Recognizing an aromatic patch on the factor XIII B chain

A surface rich in tyrosine and phenylalanine poses a particular chemical problem: its rings offer broad nonpolar faces to cover, while its hydroxyls and exposed backbone still need hydrogen bonds, from a partner or from water. The Sushi domain of mouse coagulation factor XIII B chain considered here presents such a surface to an antibody Fv, whose heavy chain (HC) and light chain (LC) are each numbered sequentially.

Target: QCDFPTVENGRIAQYYYTFKSFYFPMSVDKKLSFFCLAGYATESGKQEEQIRCTAEGWSPNPRCY

Starting design: VH: EVQLLESGGGLVQPGGSLRLSCAASGFTIEDDDMMWVRQAPGKGLEWVSSIYSVGGKTFYADTVKGRFTISRDNSKNTLYLQMNSLRAEDTAVYYCARLEIGPLGFYLYWGQGTLVTVSS VL: QSALTQPASVSGSPGQSITISCTGTSSDVGKLLYVSWYQQHPGKAPKLMIYDVSNRASGVSNRFSGSKSGNTASLTISGLQAEDEADYYCSSLTRDLKLVFGTGTKVTVL

Computed backbone of the complex, before any changes:
Amino acid sequence: QCDFPTVENGRIAQYYYTFKSFYFPMSVDKKLSFFCLAGYATESGKQEEQIRCTAEGWSPNPRCY
Amino acid sequence: EVQLLESGGGLVQPGGSLRLSCAASGFTIEDDDMMWVRQAPGKGLEWVSSIYSVGGKTFYADTVKGRFTISRDNSKNTLYLQMNSLRAEDTAVYYCARLEIGPLGFYLYWGQGTLVTVSS
Amino acid sequence: QSALTQPASVSGSPGQSITISCTGTSSDVGKLLYVSWYQQHPGKAPKLMIYDVSNRASGVSNRFSGSKSGNTASLTISGLQAEDEADYYCSSLTRDLKLVFGTGTKVTVL
């Protein structure tokens, strides 16, 4: 299971903040998109990327630079 | 390209049963939240039932609770609505819909609809 | 049961602006969470116009705008055109994840 992710310099959809207890923790293999705050980007230079729940947690770790 | 295609509608007598299907393509139905919405002839939209990706949790409108069952078959990428104990007021076009969750909110992506007529 | 109330009809002349209201009438929809607006032409499936109160869906004309004040959301169509003649529905989500649609508004272009 994967808990609500902490996204460094970013966030996930506002919908999940509103309904956090309903959706989290998520099962392994569930996917989620994260979005970078203004002025930040993912490692690949995008504003948005997908993460997947693994047995070790969210992968890749959601970060914005 | 995301597509939702409903089938299984038709004419049925009151008290009868019908199973609607919604074949999904362009996405994996297991990962998304799905619902049925209906519209009686000349009337407005009415939410019927939802099935959520989290634990397969299901919700029903009071008007159909106990009579309708939403389900999905992930191996066929298909959503179902089993309708039992049908009544004349269940006559409607039934739409399959996918809940789209974006950064700022959510909305529905709609199929084409399938007509169910409940009449003697 | 929970409902969103809309006027049954609204009309305007080509080029005018019209506004459609959508009002929550119970405690479980009174805050109007995640308001969306759908346009429906006869015989067609609904089409998303506005989501999360004020965001236009991709490809939707900037003549369509949305807003919210208190328990009332509004859809405004500026520069009214013949193709805008359709039924319009708002929707919102209750706190217990039940979807609610408005009663529907028929827009007539005179």
């Amino acid at each position: 299971q994967c808990d609500f992710p902490t996204v460094e310099n970013g966030r996930i959809a506002q919908y999940y903040y509103t309904f956090k207890s309903f959706y989290f923790p998520m099962s392994v293999d569930k996917k989620l998109s994260f979005f970078c705050l203004a002025g930040y980007a993912t490692e690949s230079g995008k504003q948005e990327e997908q993460i997947r729940c693994t047995a070790e947690g969210w992968s890749p770790n959601p970060r914005c630079y | 390209e995301v597509q939702l295609l409903e089938s299984g509608g038709g004419l049925v007598q009151p008290g009868g049963s019908l199973r609607l299907s919604c074949a999904a393509s362009g996405f994996t139905i297991e990962d998304d939240d799905m619902m049925w919405v209906r519209q009686a002839p000349g009337k407005g939209l009415e939410w019927v039932s939802s099935i959520y990706s989290v634990g397969g949790k299901t919700f029903y409108a009071d008007t159909v609770k106990g009579r309708f069952t939403i389900s999905r078959d992930n191996s066929k990428n298909t959503l179902y609505l089993q309708m039992n104990s049908l009544r004349a007021e269940d006559t409607a076009v039934y739409y399959c819909a996918r809940l789209e969750i974006g950064p700022l909110g959510f909305y529905l992506y709609w199929g084409q609809g399938t007509l169910v007529t409940v009449s003697s | 049961q929970s409902a969103l109330t809309q006027p049954a009809s609204v009309s305007g002349s080509p080029g005018q602006s019209i506004t459609i209201s959508c009002t929550g009438t119970s405690s479980d929809v009174g805050k109007l969470l995640y308001v969306s607006w759908y346009q429906q032409h006869p015989g067609k499936a609904p089409k998303l116009m506005i989501y999360d109160v004020s965001n236009r869906a991709s490809g939707v004309s900037n003549r369509f705008s949305g807003s919210k004040s208190g328990n009332t959301a509004s859809l405004t169509i500026s520069g009214l055109q013949a193709e805008d003649e359709a039924d319009y529905y708002c929707s919102s989500l209750t706190r217990d994840l039940k979807l609610v649609f408005g009663t529907g508004t028929k827009v007539t272009v005179l």

All structures and effects described here are computed by a model that predicts the complex and rates its interface, and none is measured.

At the start, the antibody covers the target's helical residues Tyr15, Tyr16, Phe19, Phe22 and Tyr23, while HC CDR3 reaches Gln14 and the strand residue Phe35. Each mutant is made from, and compared with, the working design, meaning the best so far.

The first mutant combines HC I101A, HC P103W and LC L97F, and predicted affinity falls. All three positions keep their partners, and HC Trp103 adds target Arg11. However, LC Tyr34 loses its hydrogen bond to the target's Gln14 backbone and LC Leu93 leaves Tyr15. These losses may outweigh the gains, which include a salt bridge from HC Asp31 to target Lys30.

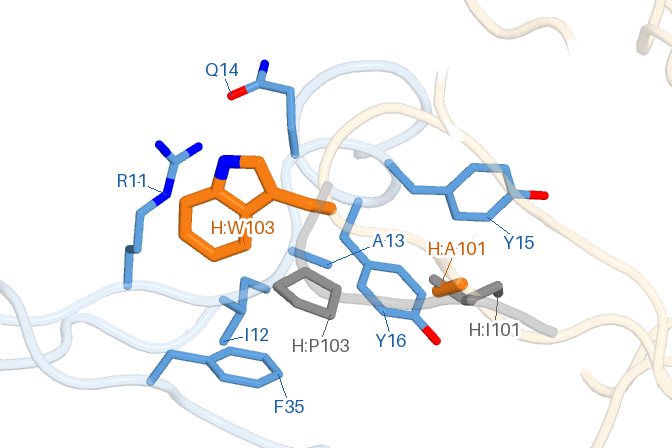
HC P103W and I101A near target Arg11, Tyr15, Tyr16 and Phe35, with old side chains gray, new ones orange and target residues blue. Dashes in these pictures mark polar contacts in a single prediction; the discussion ignores those that don't recur across predictions.

HC I101R with HC G102L leaves predicted affinity about level. Arginine lies against target Tyr15 and Tyr16 as isoleucine does, probably through its aliphatic stem, and adds a hydrogen bond to Tyr16. The leucine only grazes the target. Neither change is kept.

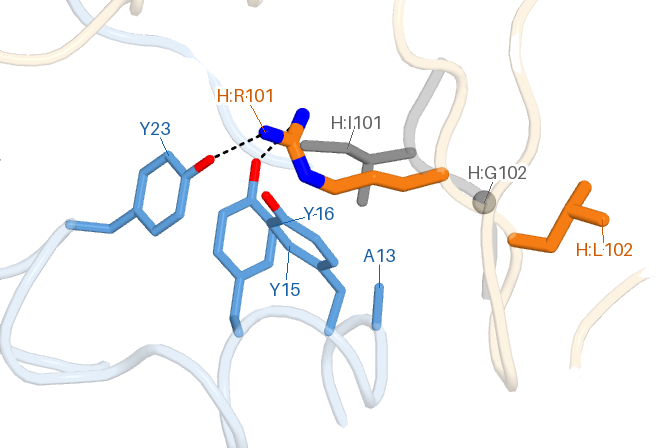
HC I101R and G102L beside target Ala13, Tyr15 and Tyr16.

HC D33R with HC V54Y is disfavored by the calculation. Both original residues engage target Tyr23, the aspartate by a hydrogen bond and the valine by nonpolar contact. With two larger side chains and a reversed charge, the model cannot place the antibody reliably, so crowding is only a conjecture.

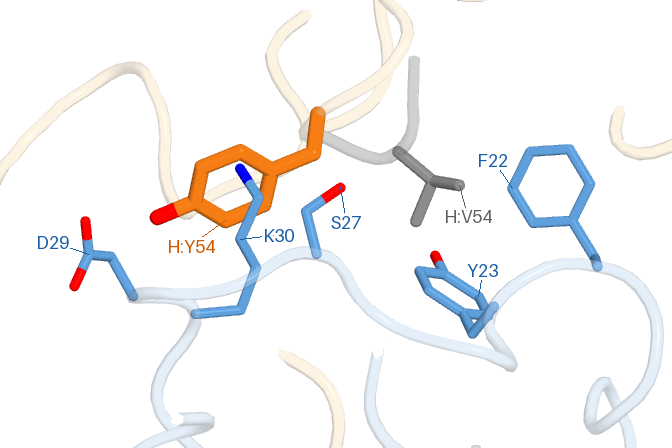
HC V54Y, overlaid on the working design's pose, near target Phe22, Tyr23 and Lys30.

LC L97W alone lowers predicted affinity. Tryptophan touches target Phe19 and Phe22 just as leucine does, so its bulk buys no new partner. An aromatic target evidently need not prefer a larger ring opposite it.

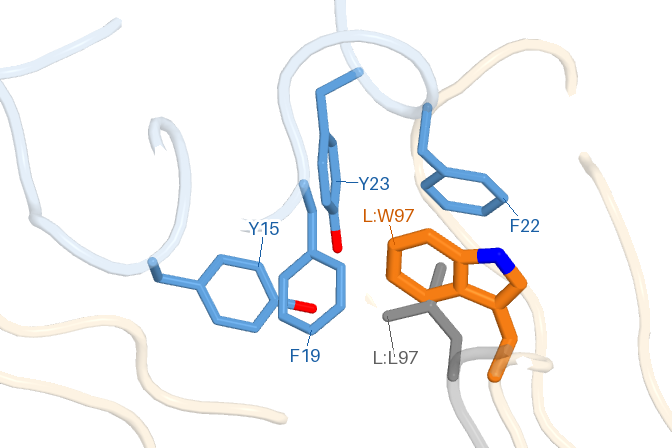
LC L97W beside target Phe19 and Phe22.

With HC D33L, S53W and I101Y, predicted affinity falls steeply. Leucine cannot make the aspartate's hydrogen bond to target Tyr23, and the other changes add large rings where the original residues meet Lys30 and the Tyr15–Tyr16 pair. No dependable structure emerges to separate these effects.

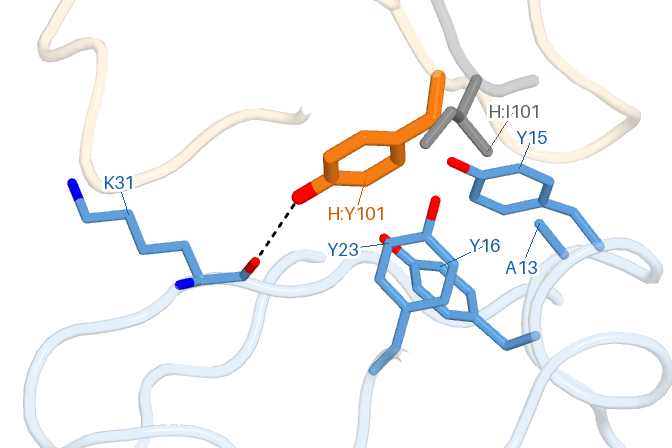
HC I101Y near target Tyr15, Tyr16 and Tyr23.

The calculation disfavors HC Y52K with HC F59Y. Position 59 still contacts target Phe22, but lysine gives up the ring contact that HC Tyr52 makes there. HC Lys57 also leaves Phe22, and LC Tyr34 loses its backbone hydrogen bond. Poorer coverage of Phe22 is a plausible cause.

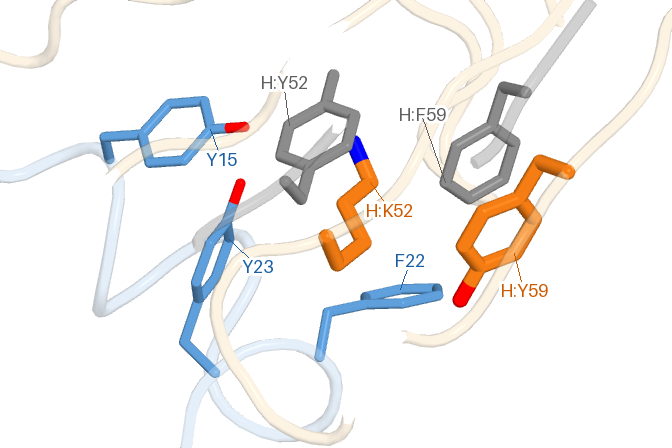
HC Y52K and F59Y around target Phe22 and Tyr23.

HC Y52F, HC I101M and LC L97G together are strongly disfavored, and the binding geometry becomes uncertain. The heavy-chain changes are chemically mild, whereas glycine removes the whole side chain that covers target Phe19 and Phe22. That makes it a reasonable suspect, though it is not tested alone.

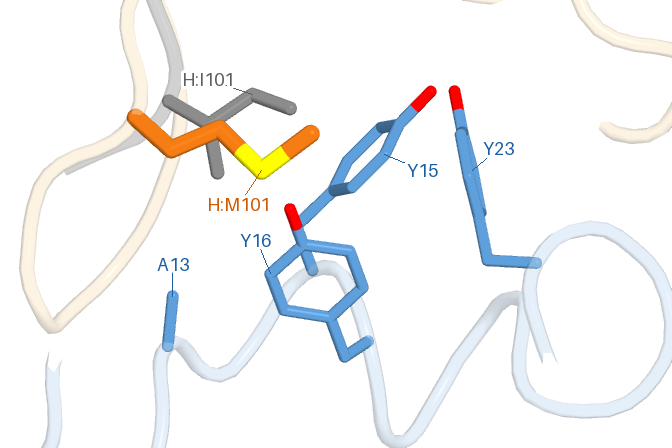
HC I101M near target Tyr15 and Tyr16.

Predicted affinity falls with the single change HC I101F. Isoleucine spans target Tyr15 and Tyr16, while phenylalanine retains only Tyr15. A rigid, flat ring appears less able to fit against both tyrosines.

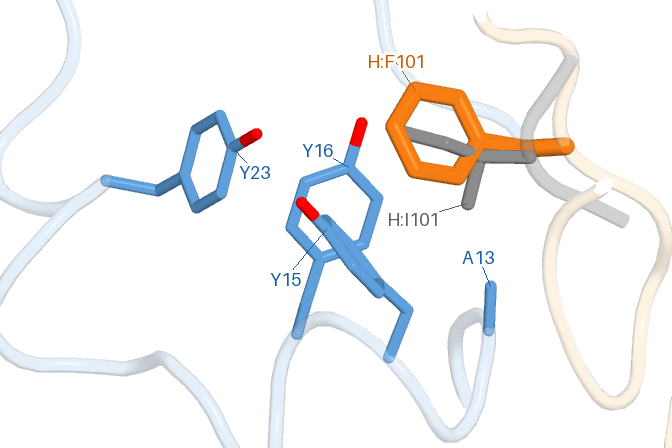
HC I101F beside target Tyr15 and Tyr16.

HC D33Y with HC G102S brings a large fall in predicted affinity. A bulky ring replaces the short carboxylate that bonds to target Tyr23, and serine replaces a glycine at the edge of Ala13. The complex is again too uncertain to interpret, as with the other large replacements for HC Asp33.

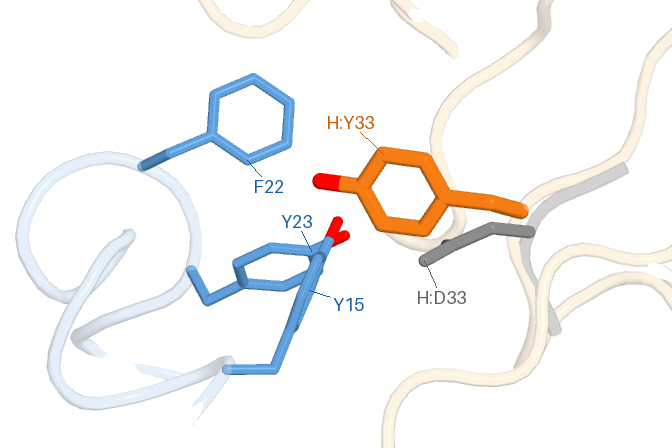
HC D33Y, superimposed on the working design's pose, near target Tyr15, Phe22 and Tyr23.

For HC Y52F, HC P103L and LC K31N, predicted affinity rises. HC Leu103 preserves the backbone hydrogen bond with target Gln14 and the contact with Phe35, and extends to Arg11. HC Phe52 stays against Phe22, and LC position 31 has no consistent partner before or after. The added reach may explain the gain, although tryptophan also reaches Arg11 in the disfavored first mutant. All three changes enter the working design.

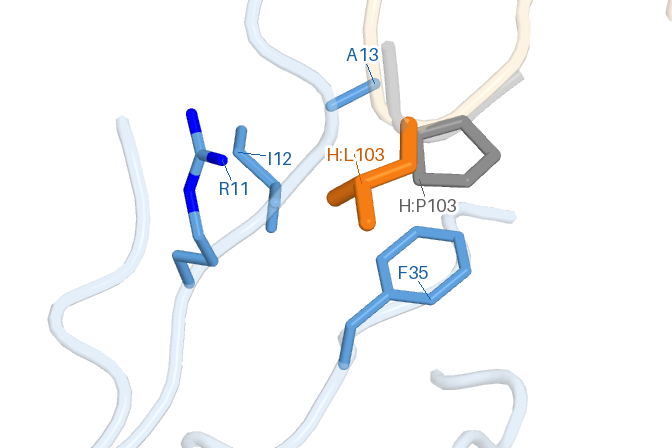
HC P103L beside target Arg11, Ala13 and Phe35.

HC G55N with LC V53T makes little difference to the calculation. The asparagine merely brushes target Phe22 and LC position 53 remains out of steady contact, although HC Val54 gains target Met26. These peripheral changes are set aside.

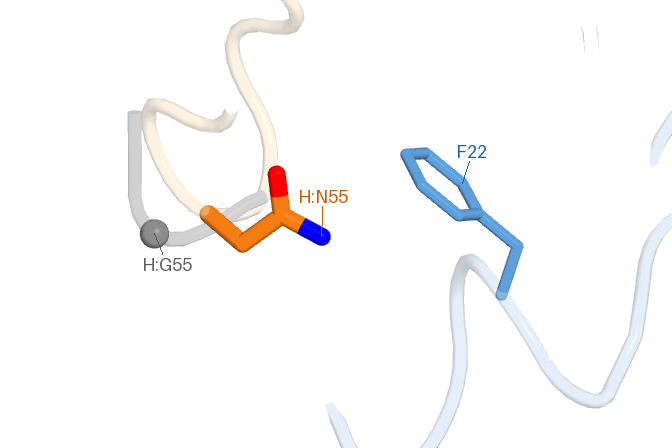
HC G55N near target Phe22.

Predicted affinity also holds steady with HC F52Y, HC G102L and LC A57P. The restored tyrosine touches target Tyr23 as well as Phe22, while the other two positions make little or no contact. The hydroxyl at HC position 52 seems to matter little, and the working design stays as it is.

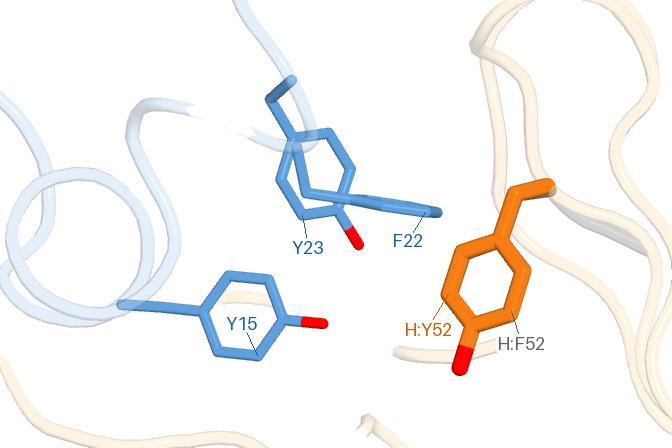
HC F52Y beside target Phe22 and Tyr23.

HC L99M with HC G102L is favored by the calculation. Leucine at 99 only skims target Tyr15 and Tyr23, whereas the unbranched, flexible methionine settles against Tyr15. HC Leu102 remains marginal, and its two earlier appearances bring no net gain. Methionine is thus the likelier contributor, though it is not isolated. Both changes are carried forward.

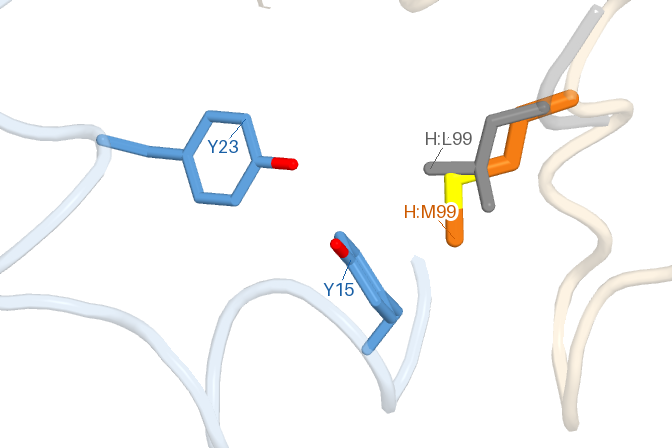
HC L99M near target Tyr15 and Tyr23.

HC V54T with HC L102Y lowers predicted affinity. Threonine resembles valine in shape but is more polar, and it keeps target Tyr23 while losing Phe22. HC Tyr102 finds no substantial contact. The light chain also loses the Tyr34 bond to target Gln14 and a Leu97 contact with Tyr15, so the cost may be spread across the interface.

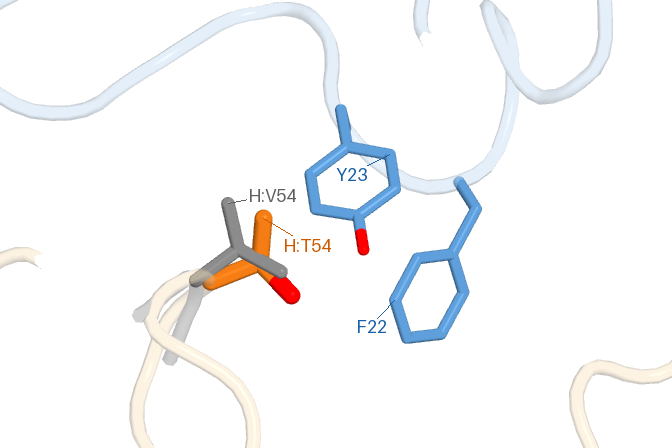
HC V54T beside target Phe22 and Tyr23.

With HC F59N alone, predicted affinity rises. The phenylalanine rests against target Phe22, while the asparagine has no steady partner, so the contacts do not explain the improvement. The change joins the working design.

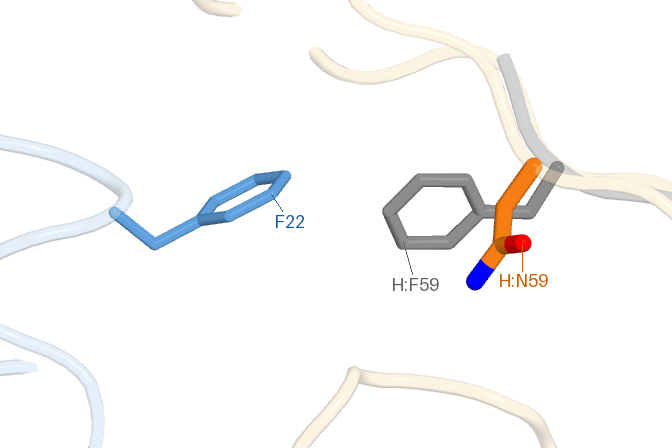
HC F59N near target Phe22.

HC F52W with LC L97F is disfavored. Both larger side chains keep the same target partners, Phe22 for the former and Phe19 and Phe22 for the latter. As with LC L97W, extra bulk may fit less well around these rings.

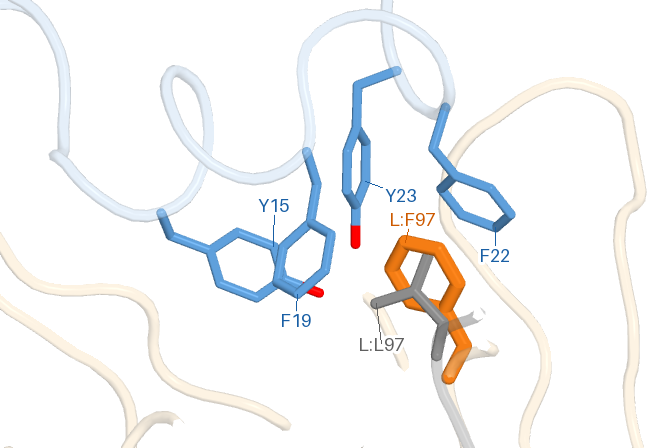
LC L97F beside target Phe19 and Phe22.

LC R95S with LC D96S leaves the prediction essentially unchanged. Position 95 just grazes target Phe19 in either form, and position 96 has no lasting contact. The two charges appear dispensable as a pair, but the mutant is not adopted.

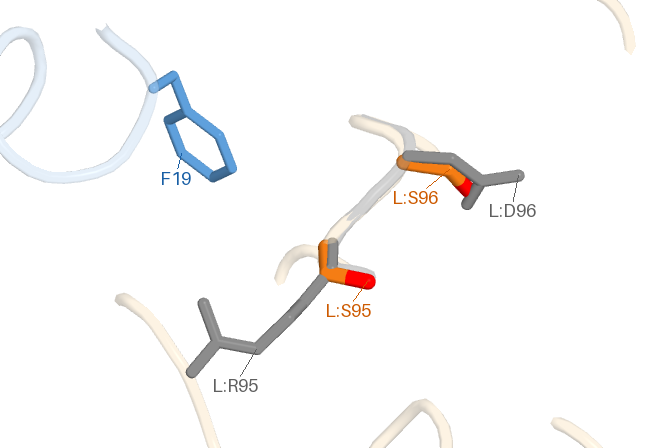
LC R95S and D96S near target Phe19.

HC D33N, LC R95F and LC L97H together give about the same predicted affinity. Asparagine keeps the hydrogen bond to target Tyr23 and adds one to Tyr15, suggesting that a short polar group matters more here than charge. Histidine retains Phe19 and Phe22, and LC Phe95 stays peripheral. Against the added bond, LC Tyr34 loses target Phe19 and LC Leu93 loses Tyr15. None of these changes is kept.

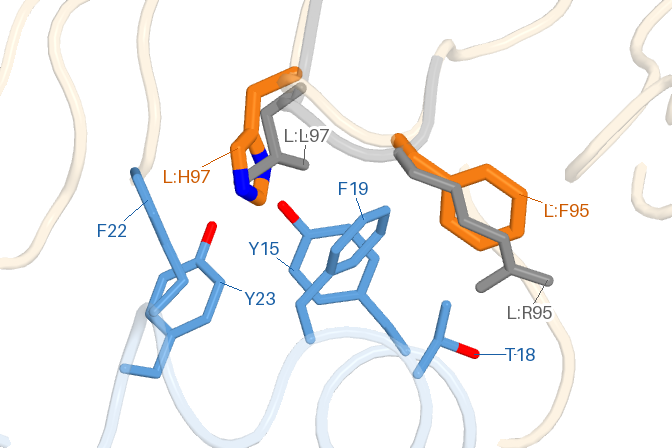
LC L97H and R95F near target Thr18, Phe19 and Phe22.

The best design overall therefore carries HC Y52F, F59N, L99M, G102L and P103L, together with LC K31N. The calculation favors it strongly over the start and models its interface with confidence.

Final design: VH: EVQLLESGGGLVQPGGSLRLSCAASGFTIEDDDMMWVRQAPGKGLEWVSSIFSVGGKTNYADTVKGRFTISRDNSKNTLYLQMNSLRAEDTAVYYCARMEILLLGFYLYWGQGTLVTVSS VL: QSALTQPASVSGSPGQSITISCTGTSSDVGNLLYVSWYQQHPGKAPKLMIYDVSNRASGVSNRFSGSKSGNTASLTISGLQAEDEADYYCSSLTRDLKLVFGTGTKVTVL

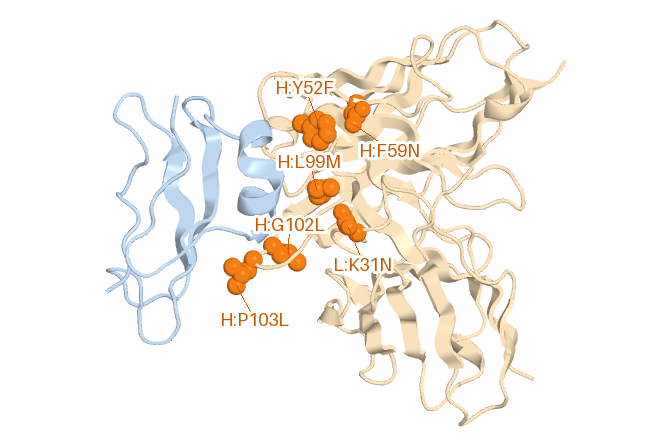
The final complex, with the target pale blue, the antibody pale orange and side chains that differ from the start as orange spheres.

The predictions favor close, mostly nonpolar coverage of the target's rings. Tyr15 is surrounded by HC Met99, Ile101 and Phe106 and by LC Tyr34 and Leu93, with HC Ile101 also spanning Tyr16. Phe19 and Phe22 suit a moderately sized residue such as leucine at LC 97. Phe22 is further covered by HC Val54 and a single ring at HC 52, while at HC 59 asparagine is preferred to phenylalanine. Leucine at HC 103 covers the target's Arg11 and Phe35.

The favored designs also keep a few polar anchors: a short hydrogen-bonding side chain at HC 33 for target Tyr23, the bonds from LC Tyr34 to Thr18 and the Gln14 backbone, and the backbone bond between HC 103 and Gln14. The predictions argue most directly against tryptophan at LC 97 and phenylalanine at HC 101. From combined changes, they also caution against large residues at HC 33, lysine or tryptophan at HC 52, threonine at HC 54, and phenylalanine or glycine at LC 97.